# Swapping side chains on a minibinder for RimP

The target is ribosome maturation factor RimP from a Chlorobiota bacterium: MPLELPGEIRSLLENACSKQHATLIDAILRGTKERMILELFVDTPEGISLEQCENINRDLLKQSETNAFLDAIRSIEVSSPGVDRPLTHWWQYPRNIGRVLEFTFLNEEIHKHGSYTLLEADEHGIVCRDSKQSKKSGNENTTFSFPYSEIQKAIVKISFN

The starting binder has 70 residues: RSDYELVFIVIFEDDEGNYLEFTIAIRAFDDDFELRLSEALELAKELYEELEEAGFEALEVVVKLEEEEE

Here is the predicted structure of the unmutated complex.
Amino acid sequence: MPLELPGEIRSLLENACSKQHATLIDAILRGTKERMILELFVDTPEGISLEQCENINRDLLKQSETNAFLDAIRSIEVSSPGVDRPLTHWWQYPRNIGRVLEFTFLNEEIHKHGSYTLLEADEHGIVCRDSKQSKKSGNENTTFSFPYSEIQKAIVKISFN
Amino acid sequence: RSDYELVFIVIFEDDEGNYLEFTIAIRAFDDDFELRLSEALELAKELYEELEEAGFEALEVVVKLEEEEE
Repeated sequence: MPLELPGEIRSLLENACSKQHATLIDAILRGTKERMILELFVDTPEGISLEQCENINRDLLKQSETNAFLDAIRSIEVSSPGVDRPLTHWWQYPRNIGRVLEFTFLNEEIHKHGSYTLLEADEHGIVCRDSKQSKKSGNENTTFSFPYSEIQKAIVKISFN
Repeated sequence: RSDYELVFIVIFEDDEGNYLEFTIAIRAFDDDFELRLSEALELAKELYEELEEAGFEALEVVVKLEEEEE
């Protein structure tokens, strides 16, 4: 059977994150039986800080003194979500205003998949501009409004130039 | 002997899209790990603040803590 994270452990991890006013985005158990690694991906509206990650990690280390599952973990990694992970909460969008995102939508007939520049974001949805906009015939200011319920996946597009 | 390894990794982006990674790694061999951890955290925090004041934005933050048994 593959190793799975017990539900009571997931709740414990969520509580540790909430003490830092942060949200547990994902938790992954990997490695070998002799060297198990617990990865936490954590975020806040402002972006998770180094101190918040360290505080969470230290909290979990302290709890391992009384929790056998945590005591068996060799390495605890607490991190921000990687830049290539999909945004999964509305409050992750505002700090990405001005960036290009790759979108897929639940209904492709209503909203075209592709790259868009994020212009506005709030708790209800976003406003974007098609990043592939041509200079032809002055059609440069078309904007799109996407409710979060219509977005299947949104990933920040990172340029290396 | 018991070893602990703590690694802080932060990836920053400047306003021109250039990336900077800094890594702070410490190893402790005895019971004063908490003191060394606190010292490393203060150094990392100072560097973090200095880079933010210089216009870098943190993109990714990782804290790894590993315990070695001897």

The site includes a target helix bearing L50, E54, N57, R58 and L61, a strand from S75 to S79, and nearby R74, S80, R99, I158 and F160. The binder's third strand pairs with that target strand, while its helix lies against the target helix.

Every structure and outcome here is a computed estimate, and none has been measured. Each mutant is compared with the parent, the best design so far, and all swaps are in the binder.

## 1. V63R and E68W

Problem: What happens with V63R in the third strand and E68W in the loop beyond it?

Solution: The mutant is a far poorer predicted binder. In the parent, V63 rests against target C53, E54 and N57, while E68 has no lasting contact. Arginine may be too long for that space, but the model cannot place the mutant reliably, so the cause stays open.

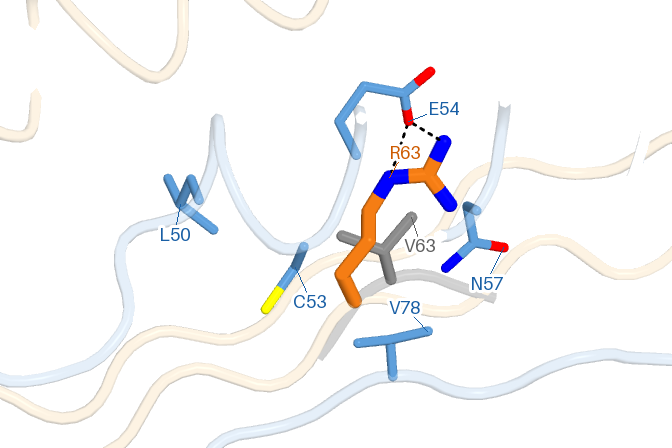
V63R beside target L50, C53, E54, N57 and V78, with the old side chain gray, the new one orange and target residues blue. Here and below, any dashes link polar atoms that lie close in one sampled model; the discussion ignores those that don't recur across predictions.

## 2. E13R and E66D

Problem: How do a first-strand charge reversal, E13R, and a shorter third-strand acid, E66D, fare?

Solution: Predicted binding is essentially unchanged, and the parent stays. Position 13 trades a salt bridge with target R99 for a nearby like charge. D66 hydrogen-bonds to target S75 but loses the salt bridge to R35 and the packing on R74. Those salt bridges seem dispensable here.

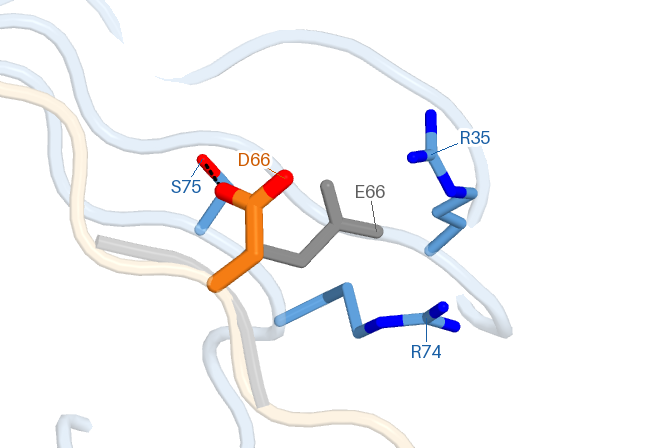
E66D with target R35, R74 and S75.

## 3. E16G and E66Y

Problem: What of E16G in a loop, together with E66Y?

Solution: This is a poorer predicted binder. E16 only grazes target N161, whereas E66 lies against R74 and S75 and pairs with R35. Losing that acid may matter, but the mutant's placement is too uncertain to tell.

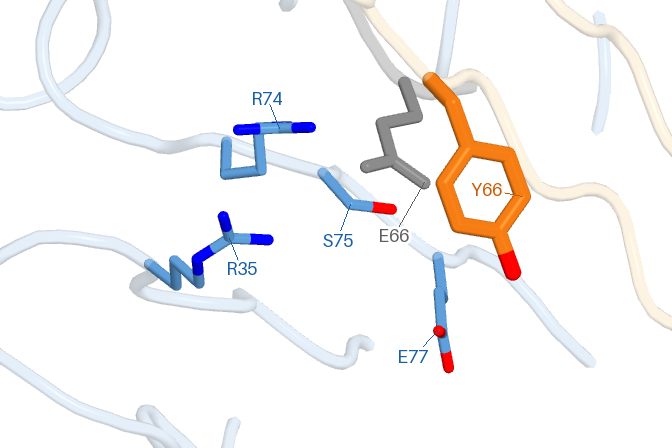
E66Y among target R35, R74, S75 and E77.

## 4. Y19I and K64Y

Problem: Suppose the second strand takes Y19I and the third takes K64Y. What follows?

Solution: A much poorer predicted binder results. Y19 covers target I158 and F160 and hydrogen-bonds to the S159 backbone, which isoleucine's side chain cannot do. K64 lies along target E77, and tyrosine removes its complementary charge. Without a trustworthy model of the new complex, either loss could be responsible.

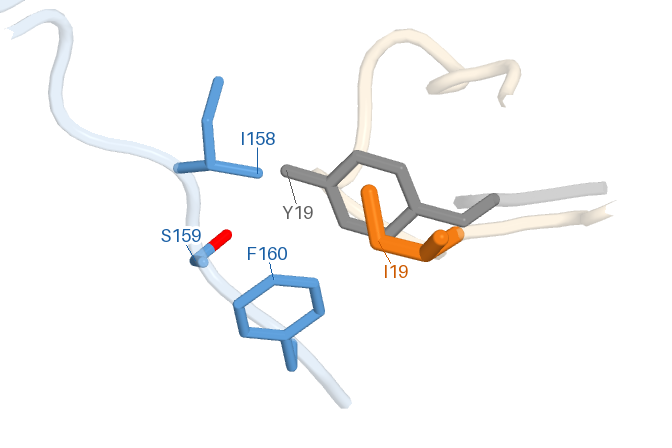
Y19I near target I158, S159 and F160.

## 5. V61I and L65I

Problem: What do two third-strand isoleucines, V61I and L65I, do?

Solution: They make a far better predicted binder, which becomes the parent. I61 keeps valine's contact with target L50 and its backbone bonds to S80, and also reaches S49. Position 65 shifts from target L61 to N57, still paired with I76. Plausibly, the extra carbon at 61 fills space while beta-branching at 65 favors the strand.

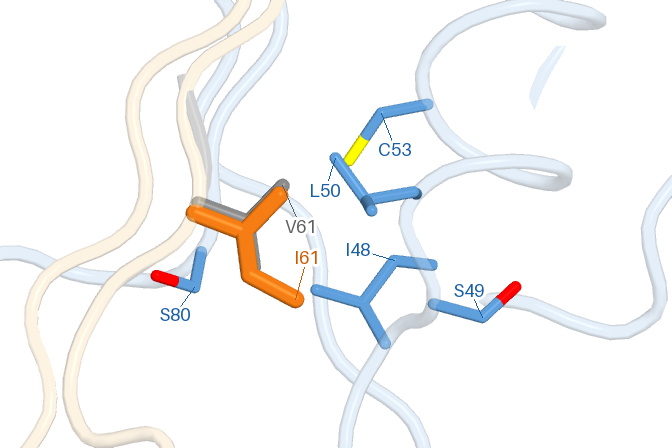
V61I against target I48, S49, L50, C53 and S80.

## 6. K45R and I61V

Problem: What if the helix takes K45R while I61V restores valine?

Solution: The mutant is a far poorer predicted binder. R45 keeps the salt bridge to target E51, but V61 no longer reaches S49, and binder Y19 loses its bond to target S159. This suggests isoleucine matters at 61, although K45R could contribute.

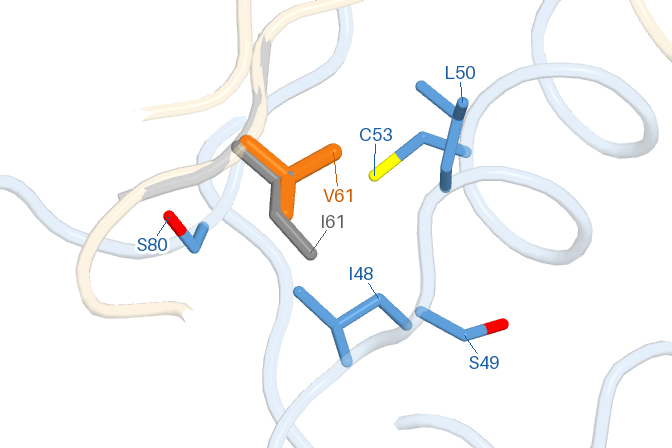
I61V with target I48, S49, L50, C53 and S80.

## 7. I65V and E66D

Problem: How does shortening two neighbors, through I65V and E66D, turn out?

Solution: It gives a much poorer predicted binder. V65 retains its contacts with target N57 and I76, while D66 touches S75 but leaves R74. Since mutant 2 tolerates E66D, lost bulk at 65 is a suspect, though the contacts hardly explain so large a drop.

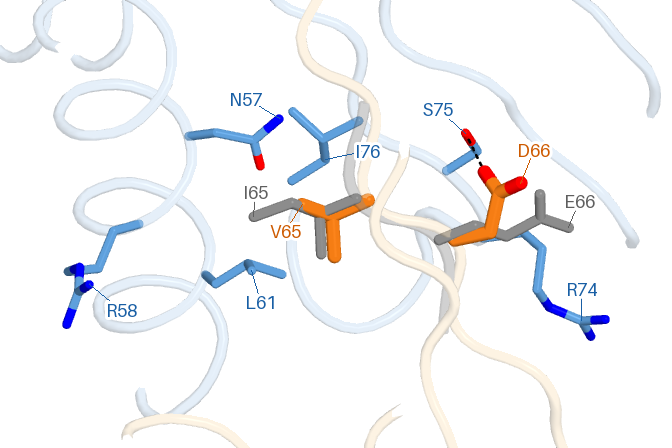
I65V and E66D beside target N57, R58, L61, R74, S75 and I76.

## 8. L41R and L59R

Problem: What comes of L41R in the helix and L59R in the third strand?

Solution: The pair yields a poorer predicted binder. L41 nestles against target L50, E51 and E54. Arginine exchanges that packing for a salt bridge to E54, but approaches positive R58. R59 reaches target V83 and another positive residue, R99. Repulsion and lost packing probably outweigh the new bridge.

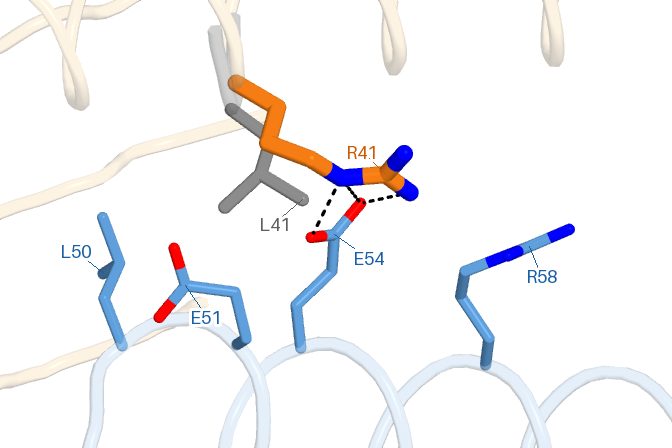
L41R facing target L50, E51, E54 and R58.

## 9. F8Y and E70Q

Problem: What is the effect of F8Y in the first strand and E70Q at the tail?

Solution: The mutant is a poorer predicted binder. Y8 adds a hydrogen bond to target E54 and contact with L50, but binder V10 and Y48 both leave L50. Position 70 stays uninvolved. The hydroxyl may disturb the hydrophobic cluster around that target leucine.

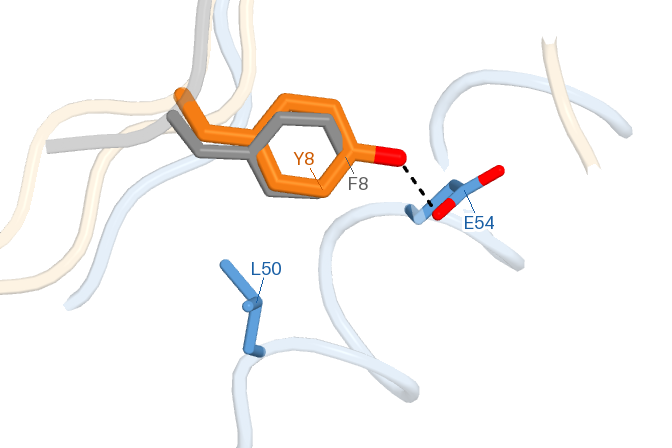
F8Y next to target L50 and E54.

## 10. E57D and E66Y

Problem: Where do E57D and E66Y, both in the third strand, lead?

Solution: They lead to a far poorer predicted binder. Either acid at binder position 57 merely brushes target R99. Y66 keeps contact with target S75 but loses R74, perhaps because a rigid, neutral ring suits that arginine less than a flexible glutamate does.

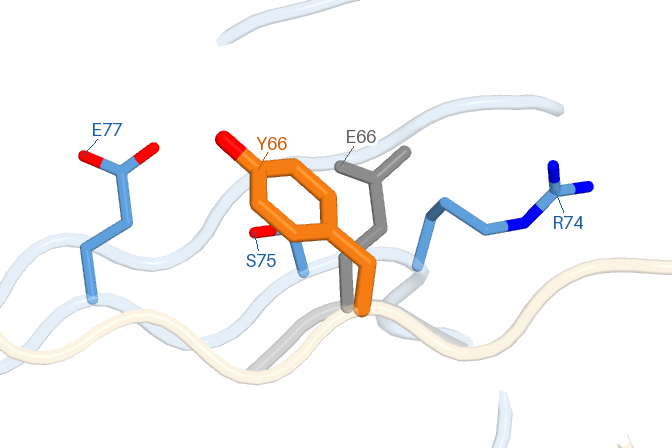
E66Y alongside target R74, S75 and E77.

## 11. E57A and E67K

Problem: What happens when that strand takes E57A and E67K?

Solution: The mutant is a better predicted binder and replaces the parent. A57 gives up only a faint contact with target R99. K67 keeps the backbone pairing with target R74 and adds a salt bridge and hydrogen bond to D71. Offering that acid a positive partner is the likelier source of the gain.

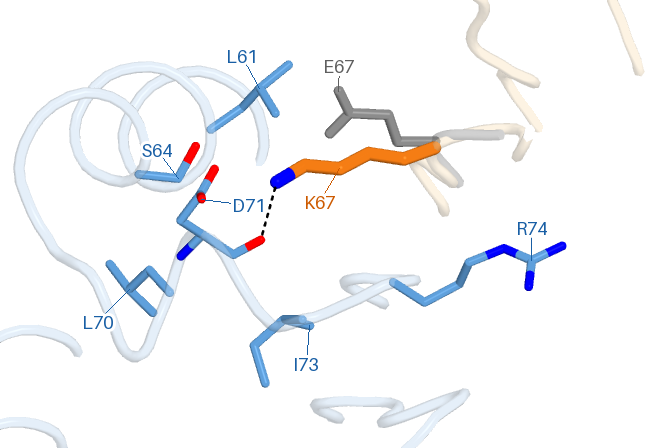
E67K with target L61, S64, L70, D71, I73 and R74.

## 12. K64T and E66Y

Problem: How does K64T behave in combination with E66Y?

Solution: Together they produce a much poorer predicted binder. Short T64 only skims target E77, where lysine rests firmly. Y66 forfeits the salt bridges that E66 makes to target R35 and R74 in this parent. Both swaps appear to weaken charge matching along the strand.

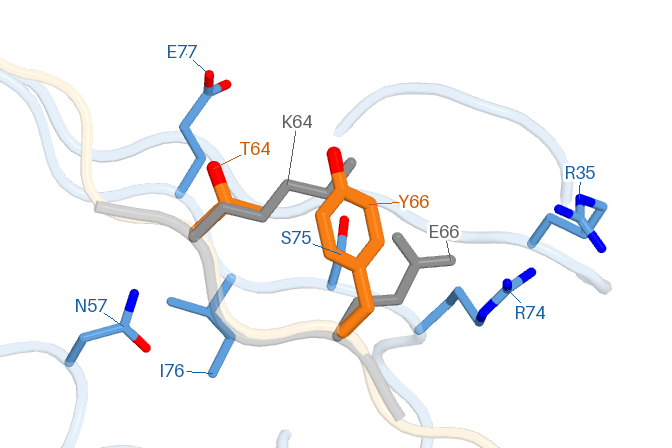
E66Y and K64T near target R35, N57, R74, S75, I76 and E77.

## 13. A44M and E66D

Problem: What about a larger helix residue, A44M, alongside E66D?

Solution: A poorer predicted binder emerges. M44 reaches well onto target L50, but binder V10 loses that contact, possibly through crowding. D66 exchanges the bridges to target R35 and R74 for a hydrogen bond to S75. Either change might account for the decline.

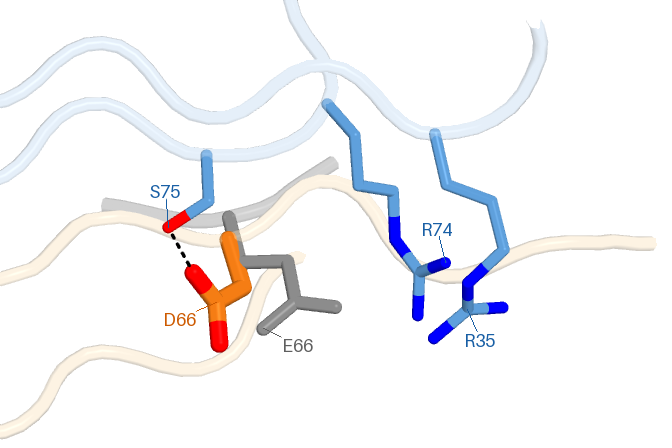
E66D beside target R35, R74 and S75.

## 14. V62T and V63H

Problem: What do the polar swaps V62T and V63H do mid-strand?

Solution: This better predicted binder becomes the new parent. T62 keeps valine's branched shape against target S79 and adds a hydrogen bond to it. H63 preserves the backbone pairing with target V78 and the packing on C53 and E54, while its ring rests on and hydrogen-bonds to N57. Both seem to satisfy polar partners without sacrificing fit.

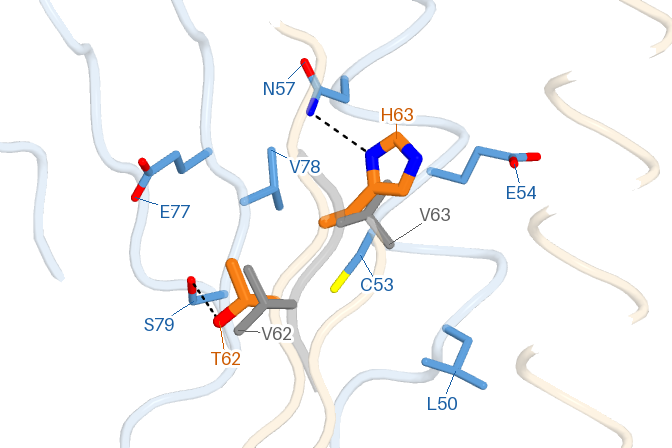
V63H and V62T with target L50, C53, E54, N57, E77, V78 and S79.

## 15. E13I, A57E and K64R

Problem: How do the strand swaps E13I, A57E and K64R fare together?

Solution: They give a better predicted binder, and all are carried forward. E13 only grazes target I158, whereas I13 settles on hydrophobic F160. The restored E57 forms a salt bridge with target R99, and R64 keeps lysine's bridge to E77. The new contacts may explain the gain, but no swap is tested alone.

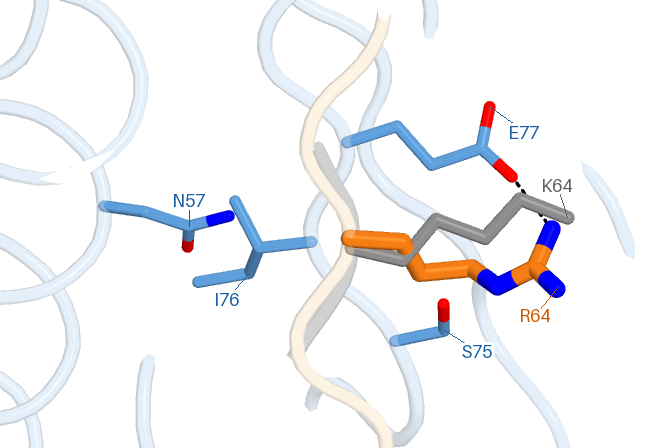
K64R among target N57, S75, I76 and E77.

## 16. I13F and E66Q

Problem: What changes with an aromatic I13F and a neutral E66Q?

Solution: The mutant is a comparable predicted binder, so the parent stays. F13 spans target I158 as well as F160. Q66 keeps glutamate's packing on target R74 and S75 and hydrogen-bonds to R74, suggesting that length and polarity can serve here without charge.

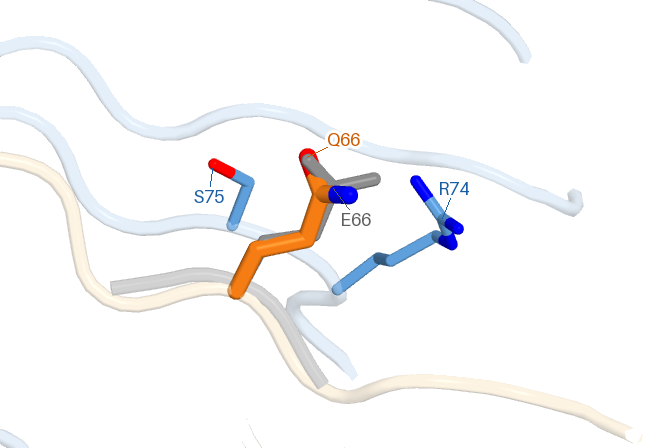
E66Q against target R74 and S75.

## 17. T62Q and H63R

Problem: What follows from lengthening the mid-strand pair with T62Q and H63R?

Solution: The result is a far poorer predicted binder. Q62 reaches target E77 but loses the hydrogen bond to S79. R63 gains a salt bridge to target E54 but drops the side-chain bond to N57. Binder I61 also leaves target I48 and S49, so the longer residues may unsettle the strand's fit.

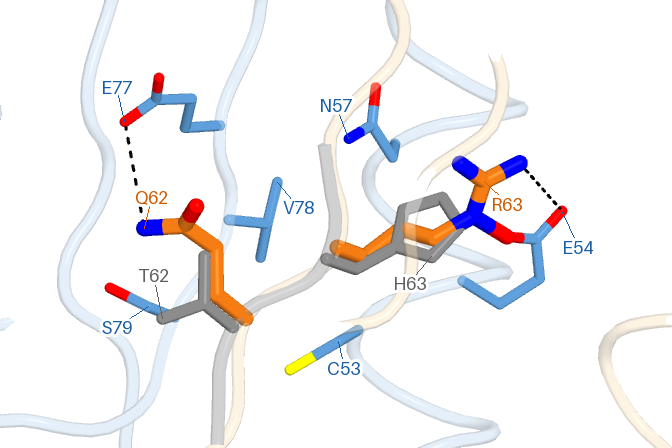
H63R and T62Q beside target C53, E54, N57, E77, V78 and S79.

## 18. G17V and E34K

Problem: How do G17V in the second strand and E34K in the helix turn out?

Solution: They make a much poorer predicted binder. V17 loses glycine's slight touch on target F160, and binder I13 leaves F160 too. K34 cannot replace glutamate's salt bridge to target R58. The charge reversal is a plausible cause, though valine may also distort the nearby turn.

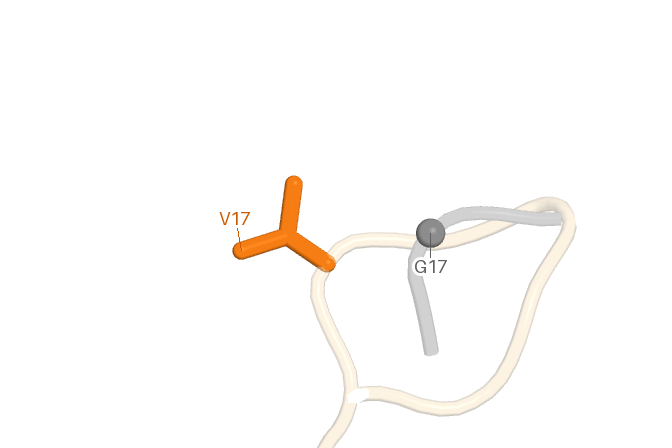
G17V, with the old binder laid onto the new pose and no target residue close enough to draw.

## 19. G17F and H63N

Problem: What is the result of pairing G17F with H63N?

Solution: Predicted binding holds about level, and the parent is kept. F17 covers target I158 and F160, but binder Y19 loses F160, so one ring may simply substitute for another. N63 packs less against target N57 yet preserves histidine's hydrogen bond to it.

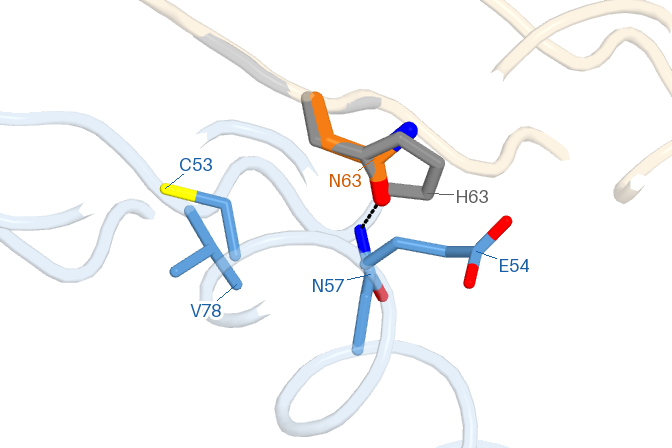
H63N with target C53, E54, N57 and V78.

## The resulting design

The best design is mutant 15, a far better predicted binder than the start, with a confidently modelled interface. It differs by E13I, V61I, V62T, V63H, K64R, L65I and E67K.

Its sequence is: RSDYELVFIVIFIDDEGNYLEFTIAIRAFDDDFELRLSEALELAKELYEELEEAGFEALEITHRIEKEEE

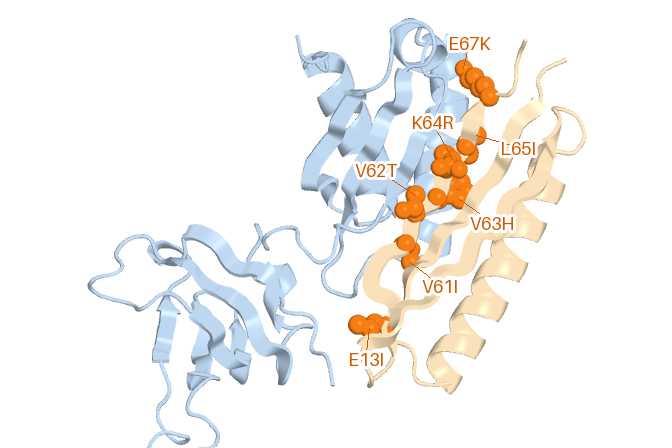
The whole final complex, with the target pale blue, the binder pale orange and side chains that differ from the start as orange spheres.

## What this target wants

The predictions favor a binder strand whose backbone pairs with target S80, V78, I76 and R74. Along it, they prefer isoleucine at 61 and 65, threonine at 62 for target S79, and a compact hydrogen-bonding residue at 63, histidine or perhaps asparagine, for target N57. Positive residues at 64 and 67 meet target E77 and D71, while glutamate or glutamine at 66 reaches R74.

Around that strand, the models favor hydrophobic cover for target L50 from binder F8, L41 and Y48, and for target F160 from binder I13 and Y19. Binder glutamates at 34 and 57 complement target R58 and R99.

Because swaps are tested in groups, the warnings are inferences. The predictions discourage arginine at 63, tyrosine at 66, shorter residues at 61, 64 or 65, positive charge facing target R58, and added bulk or polarity that disrupts the packing around target L50.